# Side-chain replacements in a minibinder against PexRD54

The target was a WY domain-containing sequence from PexRD54, an RxLR effector of *Phytophthora infestans*.

Target sequence: MSKVDERIPILTTHYGDEALSTILIRAMKTPSTANVAGKLHNEQIQLWLDAGKSPSSVFQYLALDKAGDKLLETMQFATRLTNVDDFNSKNSRISRVSVMEYYHGDVKVATMLFEAKKIPSTAKLAAKLQDEQINRWLYAKISPGDVFKLLSLSKAGEKLFDHPQFMKWVSYVDDLNTANPDKKST

Starting minibinder: MKKEELEKRLDELLGELARSGKKYFKAISNGASPEEVRYYKRLADEAAKELDKIFEIMDEIDKR

This is the structural model for those sequences.
């Protein structure tokens, strides 16, 4: 254990986790405080993970449940949650995607991930999160028609076979049929 | 057309699209003849066009 910033426990006692996180996020946007606020916020996140806070609680403290269209800008924080999290202790689900879906809905999350794959800075994370989401759908045996809509293929029109998600959907149908041969299409 | 009949037709078209689409891209990946690639593309296109009509009908029903 290298260094512990004692300011975070004191500030948390005074403000609470969510309010302190909001203050630090705002201070990260101000050039004069950005570096210090960023360091304190990283320490706050680490303390949450060390304390075994649920992924849902951390998502809420980061205000990602209220991010709306800004969720894509903060997806890198979701990756940090999984690097240190204790999701395996009491959570048997793909926790970061299920948390995103809880707050934003699976349609919006699927759409945001598709759009984020088009942006170089978020493409790798978005692809990984999308694979996690698709695996959750497969486990839940979500119908091919529903997944077709969730991957934005129902609105592709004449561009369907140029749509980058088409082969993911084909693979999903194959995987579903392998897991449930009685419903296999010919 | 009743909703149950639409859903059955939707399932049939989705299955056909998945099969023909898979064969189309596999034919491209394997360097199959242009005739084979066009054949599977045609099957996939036909399924996709009917699927679009079914989705439009179902969307209109859902707007009621």
């Amino acid at each position: 254990m290298s260094k512990v910033d004692e300011r975070i426990p004191i500030l948390t006692t005074h403000y609470g986790d969510e309010a302190l996180s909001t203050i630090l996020i705002r201070a990260m946007k101000t050039p004069s405080t950005a570096n210090v606020a960023g360091k304190l916020h990283n320490e706050q996140i680490q303390l949450w993970l060390d304390a075994g806070k649920s992924p849902s609680s951390v998502f809420q403290y980061l205000a990602l449940d209220k991010a709306g269209d800004k969720l894509l800008e903060t997806m890198q924080f979701a990756t940090r949650l999984t690097n240190v999290d204790d999701f395996n202790s009491k959570n048997s689900r793909i926790s970061r995607v299920s948390v995103m879906e809880y707050y934003h809905g699976d349609v919006k999350v699927a759409t945001m991930l598709f759009e984020a794959k088009k942006i170089p800075s978020t493409a790798k994370l978005a692809a990984k999160l999308q694979d996690e989401q698709i695996n959750r759908w497969l486990y839940a045996k979500i119908s091919p028609g529903d997944v077709f809509k969730l991957l934005s293929l129902s609105k592709a029109g004449e561009k369907l076979f140029d749509h980058p998600q088409f082969m993911k959907w084909v693979s999903y149908v194959d995987d579903l049929n392998t897991a449930n041969p009685d419903k296999k299409s010919t | 057309m009743k909703k149950e009949e639409l859903e059955k037709r939707l399932d049939e078209l989705l299955g056909e699209l998945a099969r023909s689409g898979k064969k189309y891209f596999k034919a491209i990946s394997n360097g199959a003849s242009p005739e084979e690639v066009r054949y599977y593309k045609r099957l996939a296109d036909e399924a996709a066009k009917e699927l679009d009509k079914i989705f439009e009908i179902m969307d209109e029903i859902d707007k009621r």

The site was a largely helical surface where the target's F148, L160, F161, F166, M167, W169, V170 and V173 formed a hydrophobic patch, with charged residues such as K149, K155, E158 and D174 nearby. The 64-residue binder met the target with L14, L17, A18, R19, K22 and F25 from helix 1, and K41, A44, L51 and F55 from helix 2.

All structures and outcomes here were predicted rather than measured, and real binding may differ. Each variant was compared with its parent, the best design up to that point.

## K22V

Valine at position 22 of helix 1 ranked far lower than the starting design. The lysine had rested against the target's V170 and formed a salt bridge with its D174. Valine is short and uncharged, so loss of that pairing may explain why the model found no convincing complex.

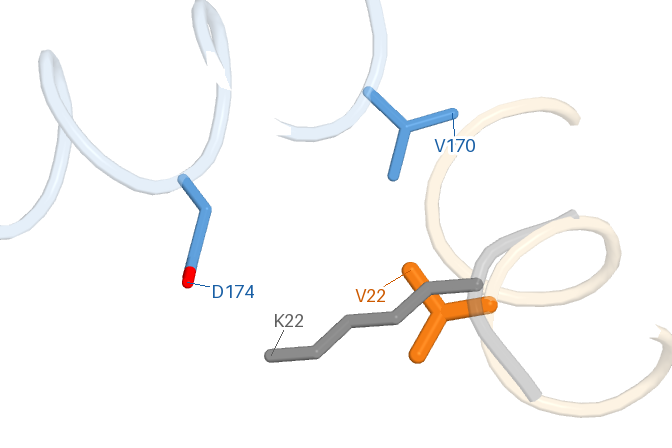
K22V beside target V170 and D174, with the old side chain in gray, the new one in orange and target residues in blue. Dashes in these pictures mark polar contacts in a single prediction; only those that persist from model to model count as bonds in the text.

## L14F

The L14F variant underperformed in silico. In the parent, this helix 1 leucine lay against the target's G145, F148 and W169, whereas the variant's placement was uncertain. Phenylalanine is also hydrophobic, which suggests that the difficulty lay in its larger, flatter shape.

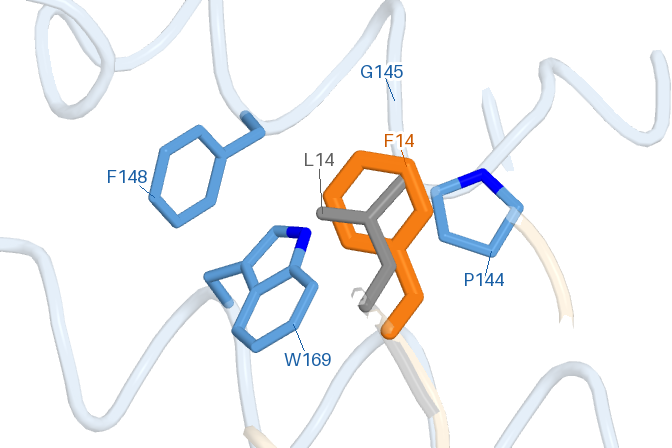
L14F with target P144, G145, F148 and W169.

## F55V

Replacing F55 in helix 2 with valine made the design far less likely to bind, by the model. The ring had covered the target's F148, K149 and S154, and without it no reliable binding mode emerged. Valine was probably too small to span that surface.

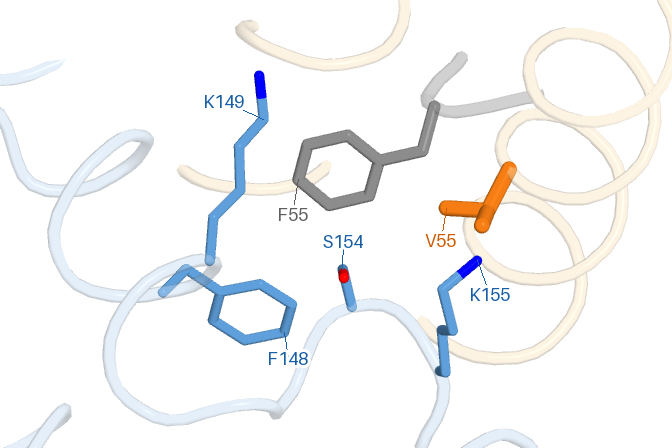
F55V with target F148, K149, S154 and K155.

## A18I and A44N

Together, A18I and A44N came out behind in the prediction. The binder's A18 had touched target W169 and V173, while A44, on the other helix, had touched target F161. Both replacements added bulk where a methyl group had fitted, and asparagine added polarity. Either could have caused the uncertain docking that followed.

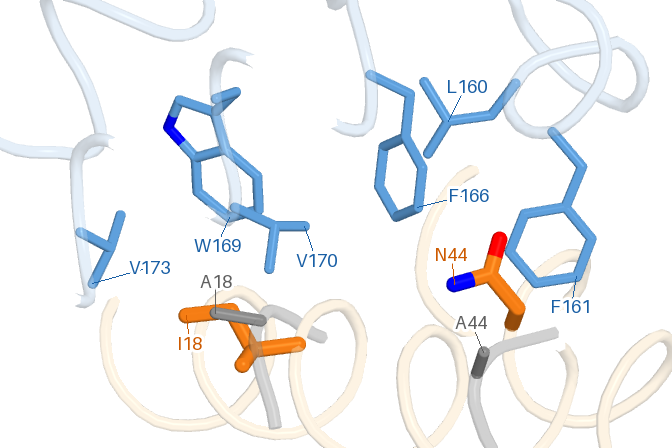
A18I and A44N among target residues including F161, W169 and V173.

## A44F

Phenylalanine at position 44 was far inferior by the score. A ring might in principle stack on the target's F161, which the alanine had contacted, but the model could not place this variant with confidence. As with asparagine, there may have been too little room.

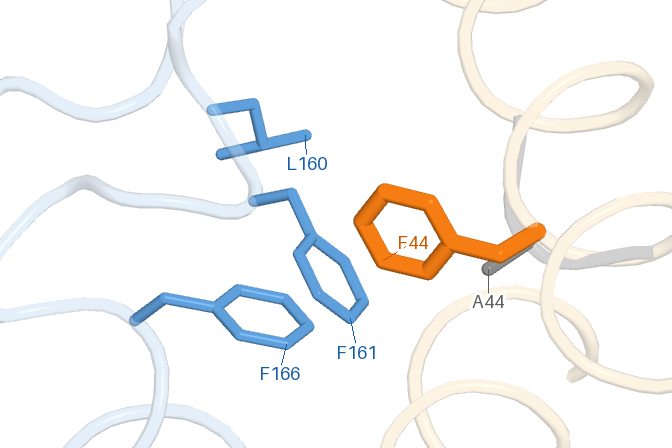
A44F near target L160, F161 and F166.

## L17E and A18I

The helix 1 pair L17E and A18I ranked far lower and gave no dependable complex. L17 had sat amid the target's F148, L160, F161, F166 and W169, where burying a carboxylate would be costly. Isoleucine may also have crowded target W169 and V173, though the two effects were not separated.

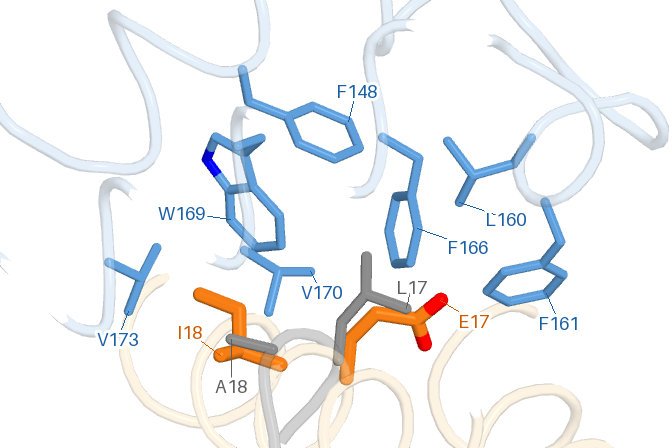
L17E and A18I, overlaid on the parent's pose, with target residues including F148, F166, W169 and V173.

## L14K and K22L

A variant carrying L14K and K22L fell far behind in the prediction. It put a charge where leucine had met the target's F148 and W169, and removed the charge that had paired with target D174. Either change could account for its poorly defined placement.

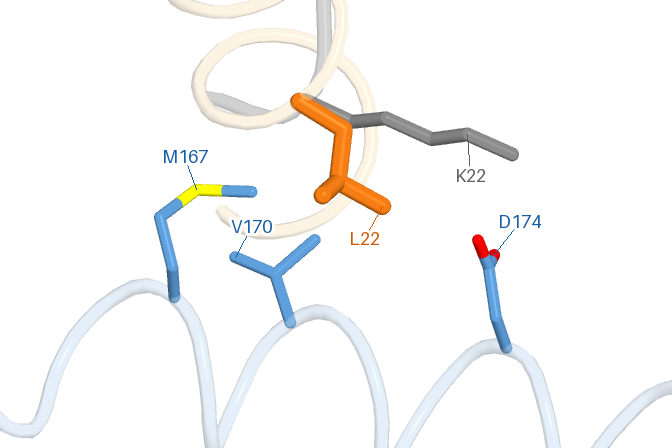
K22L, overlaid on the parent's pose, with target M167, V170 and D174.

## F25V and L51R

With F25V and L51R, the design ranked about level, so the starting sequence remained the parent. On helix 1, V25 still touched the target's F166 and M167 but not F161, which the binder's Y24 now contacted. On helix 2, R51 lay against target F148 as leucine had, plausibly through its aliphatic stem. Elsewhere, L14 shifted from target G145 to P144, L17 lost target F166, and K22 lost its packing against target D174.

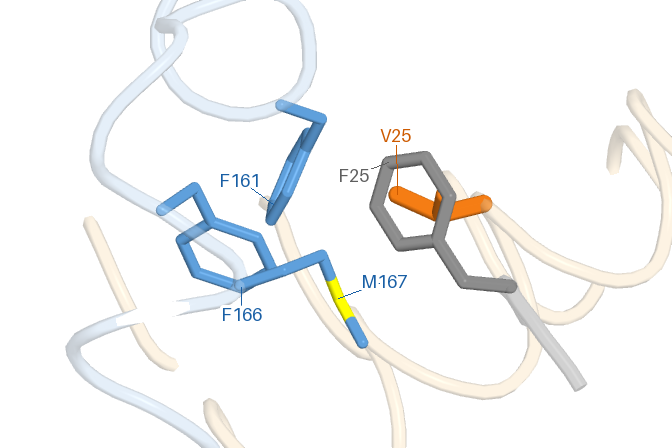
F25V with target F161, F166 and M167.

## F55W

Tryptophan at position 55 outperformed the parent in silico and was carried forward. It lay against the target's F148 and K149, as phenylalanine had, although the S154 contact was absent in this model. No new partner explained the gain. Taken with the valine result, it suggests that a broad aromatic face suited this surface.

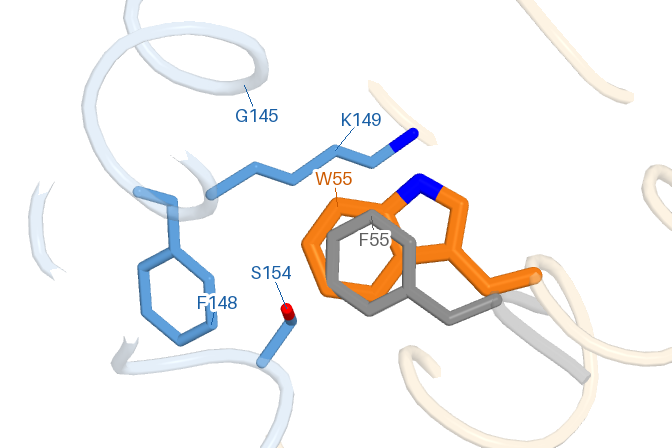
F55W with target G145, F148, K149 and S154.

## L17F and A18N

On the new parent, L17F with A18N proved far inferior by the score, and the binding mode became uncertain. Both side chains grew where helix 1 had pressed against the target's W169 and its hydrophobic neighbors. Crowding, burial of a polar amide, or both may have been responsible.

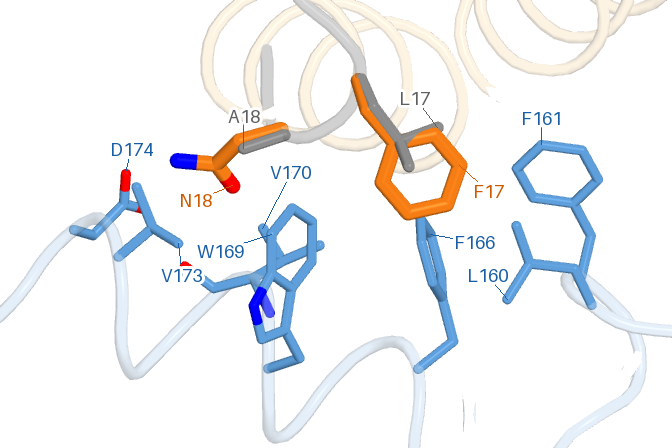
L17F and A18N, overlaid on the parent's pose, with target residues including F161, F166, W169 and V173.

## D45I and K63R

The helix 2 replacements D45I and K63R came out far ahead in the prediction, and both joined F55W in the parent. D45 had only grazed the target's F161, whereas I45 settled against both F161 and E158. The binder's K49 gained contacts with target G157 and E158, and F25 with target V170. Meanwhile, L17 lost target L160 and F161, and K22 lost target V170.

Position 63 made no lasting contact before or after. Exchanging a carboxylate for a hydrocarbon beside an aromatic ring is therefore the likelier cause, although D45I was never tested alone.

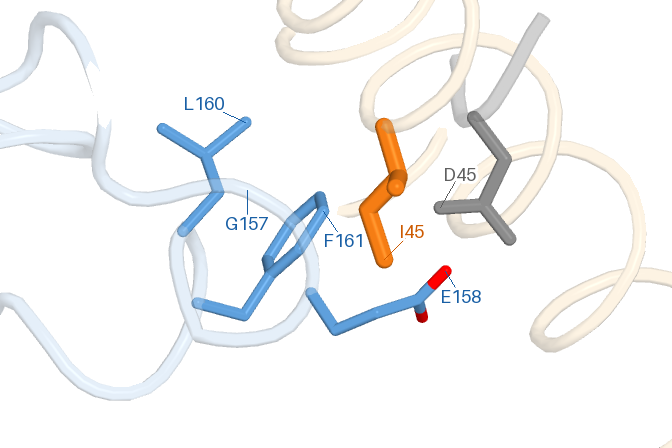
D45I with target G157, E158, L160 and F161.

## E56D

Shortening E56 to aspartate left the rank essentially unchanged, and the parent was retained. D56, on helix 2, formed a salt bridge with the target's K155, where glutamate had lacked a steady partner. Competition from water often makes surface ion pairs worth little, which may have applied here.

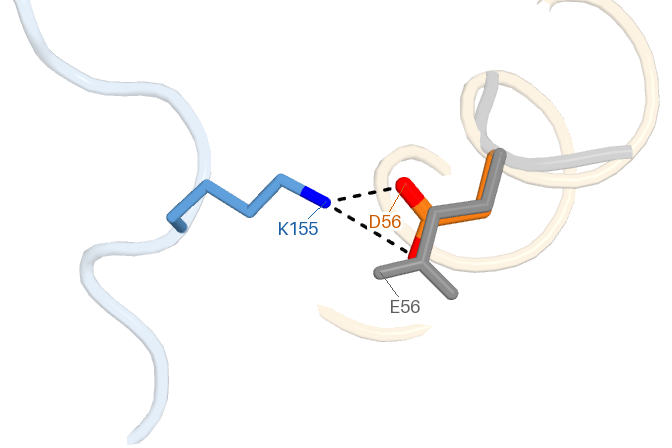
E56D with target K155.

## K49W and D52E

Combining K49W with D52E made the design less likely to bind, by the model. Both helix 2 residues had engaged a target loop: K49 lay along G157 and formed a salt bridge with E158, while D52 hydrogen-bonded to the backbone of K155. W49 found no stable contact, and E52 merely brushed the loop. The binder's F25 also lost target F161, and W55 lost target G145. The missing polar contacts probably mattered, but their individual shares are unknown.

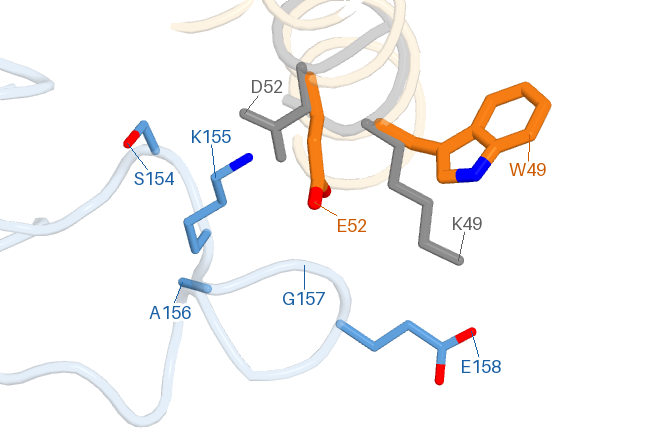
K49W and D52E beside the target loop from S154 to E158.

## G15A and E56D

The G15A and E56D variant was comparable to the parent by the score and was not kept. D56 again paired with the target's K155. Position 15, in helix 1, had no consistent contact as either glycine or alanine.

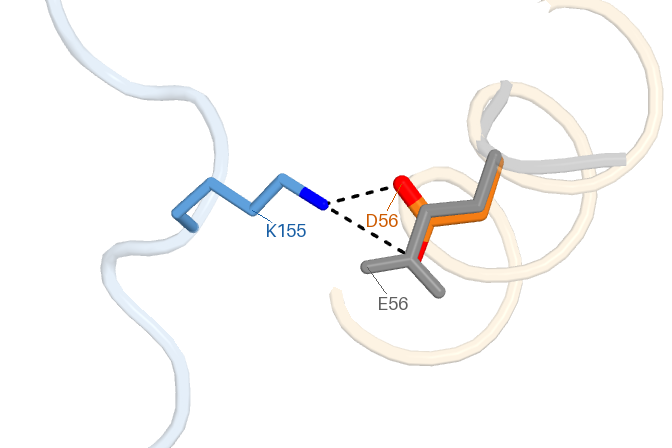
E56D and target K155 in the variant that also carried G15A.

## E56D and D62A

Pairing E56D with D62A produced a near tie in silico, leaving the parent in place. The salt bridge to target K155 recurred, while position 62 in helix 2 had no steady partner with or without its charge.

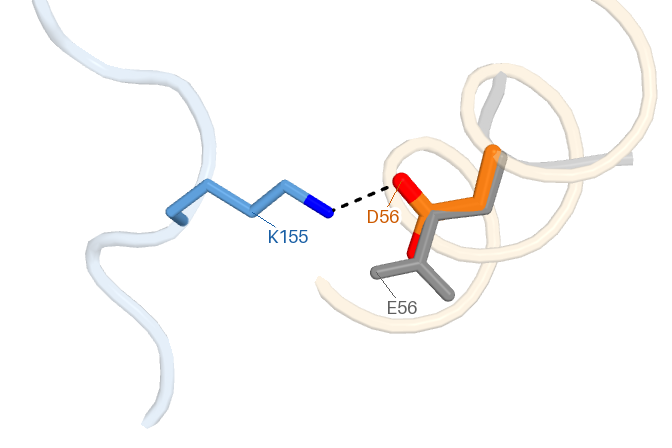
E56D and target K155 in the variant that also carried D62A.

## I61V

I61V ranked about the same as the parent and was not adopted. Neither side chain at this helix 2 position engaged the target consistently, so the slight trimming presumably mattered little to the interface.

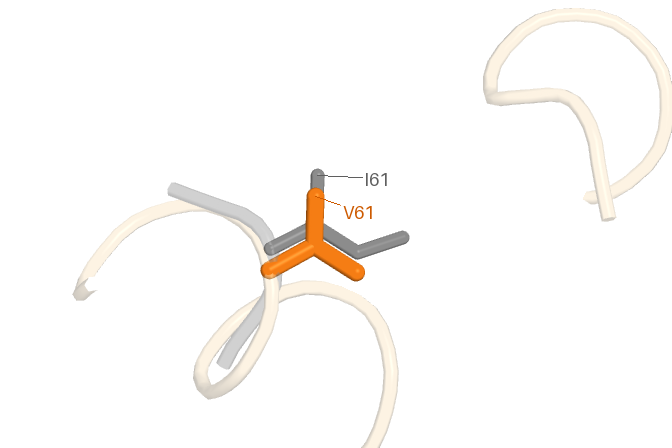
I61V, with no target residue near enough to be drawn.

## The resulting design and the target's preferences

The best design carried D45I, F55W and K63R. It ranked far higher than the start, and its interface was predicted with confidence.

Final sequence: MKKEELEKRLDELLGELARSGKKYFKAISNGASPEEVRYYKRLAIEAAKELDKIWEIMDEIDRR

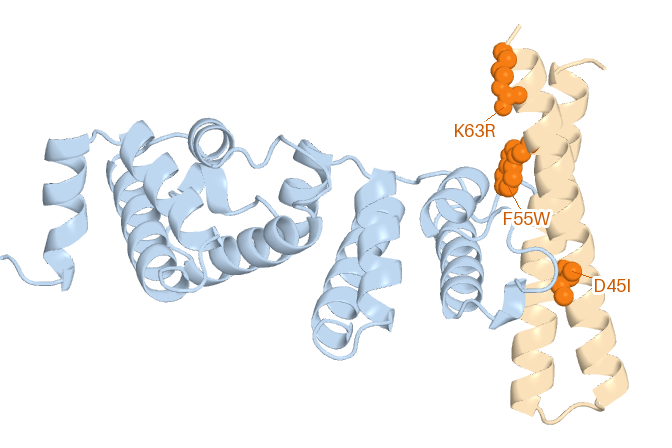
The whole final complex, with the target in pale blue, the binder in pale orange and the side chains changed by D45I, F55W and K63R as orange spheres.

The predictions favored closely fitted hydrophobic side chains over the target's F148, F161, F166 and W169: leucines at binder positions 14 and 17, alanines at 18 and 44, a large aromatic at 55 and, probably, isoleucine at 45. Binder positions 25 and 51 were more forgiving, at least when changed together. Around this center, the preferred design kept K22 paired with target D174, K49 with target E158, and D52 with the backbone of target K155.

The predictions disfavored shrinking binder position 55, enlarging 14 or 44, and exchanging K22 for a hydrophobic residue. On the evidence of paired replacements only, they also argued against added bulk or polarity at 17 and 18, a charge at 14, and disturbing K49 and D52. An extra salt bridge to target K155 and changes confined to positions outside the interface brought no clear predicted benefit.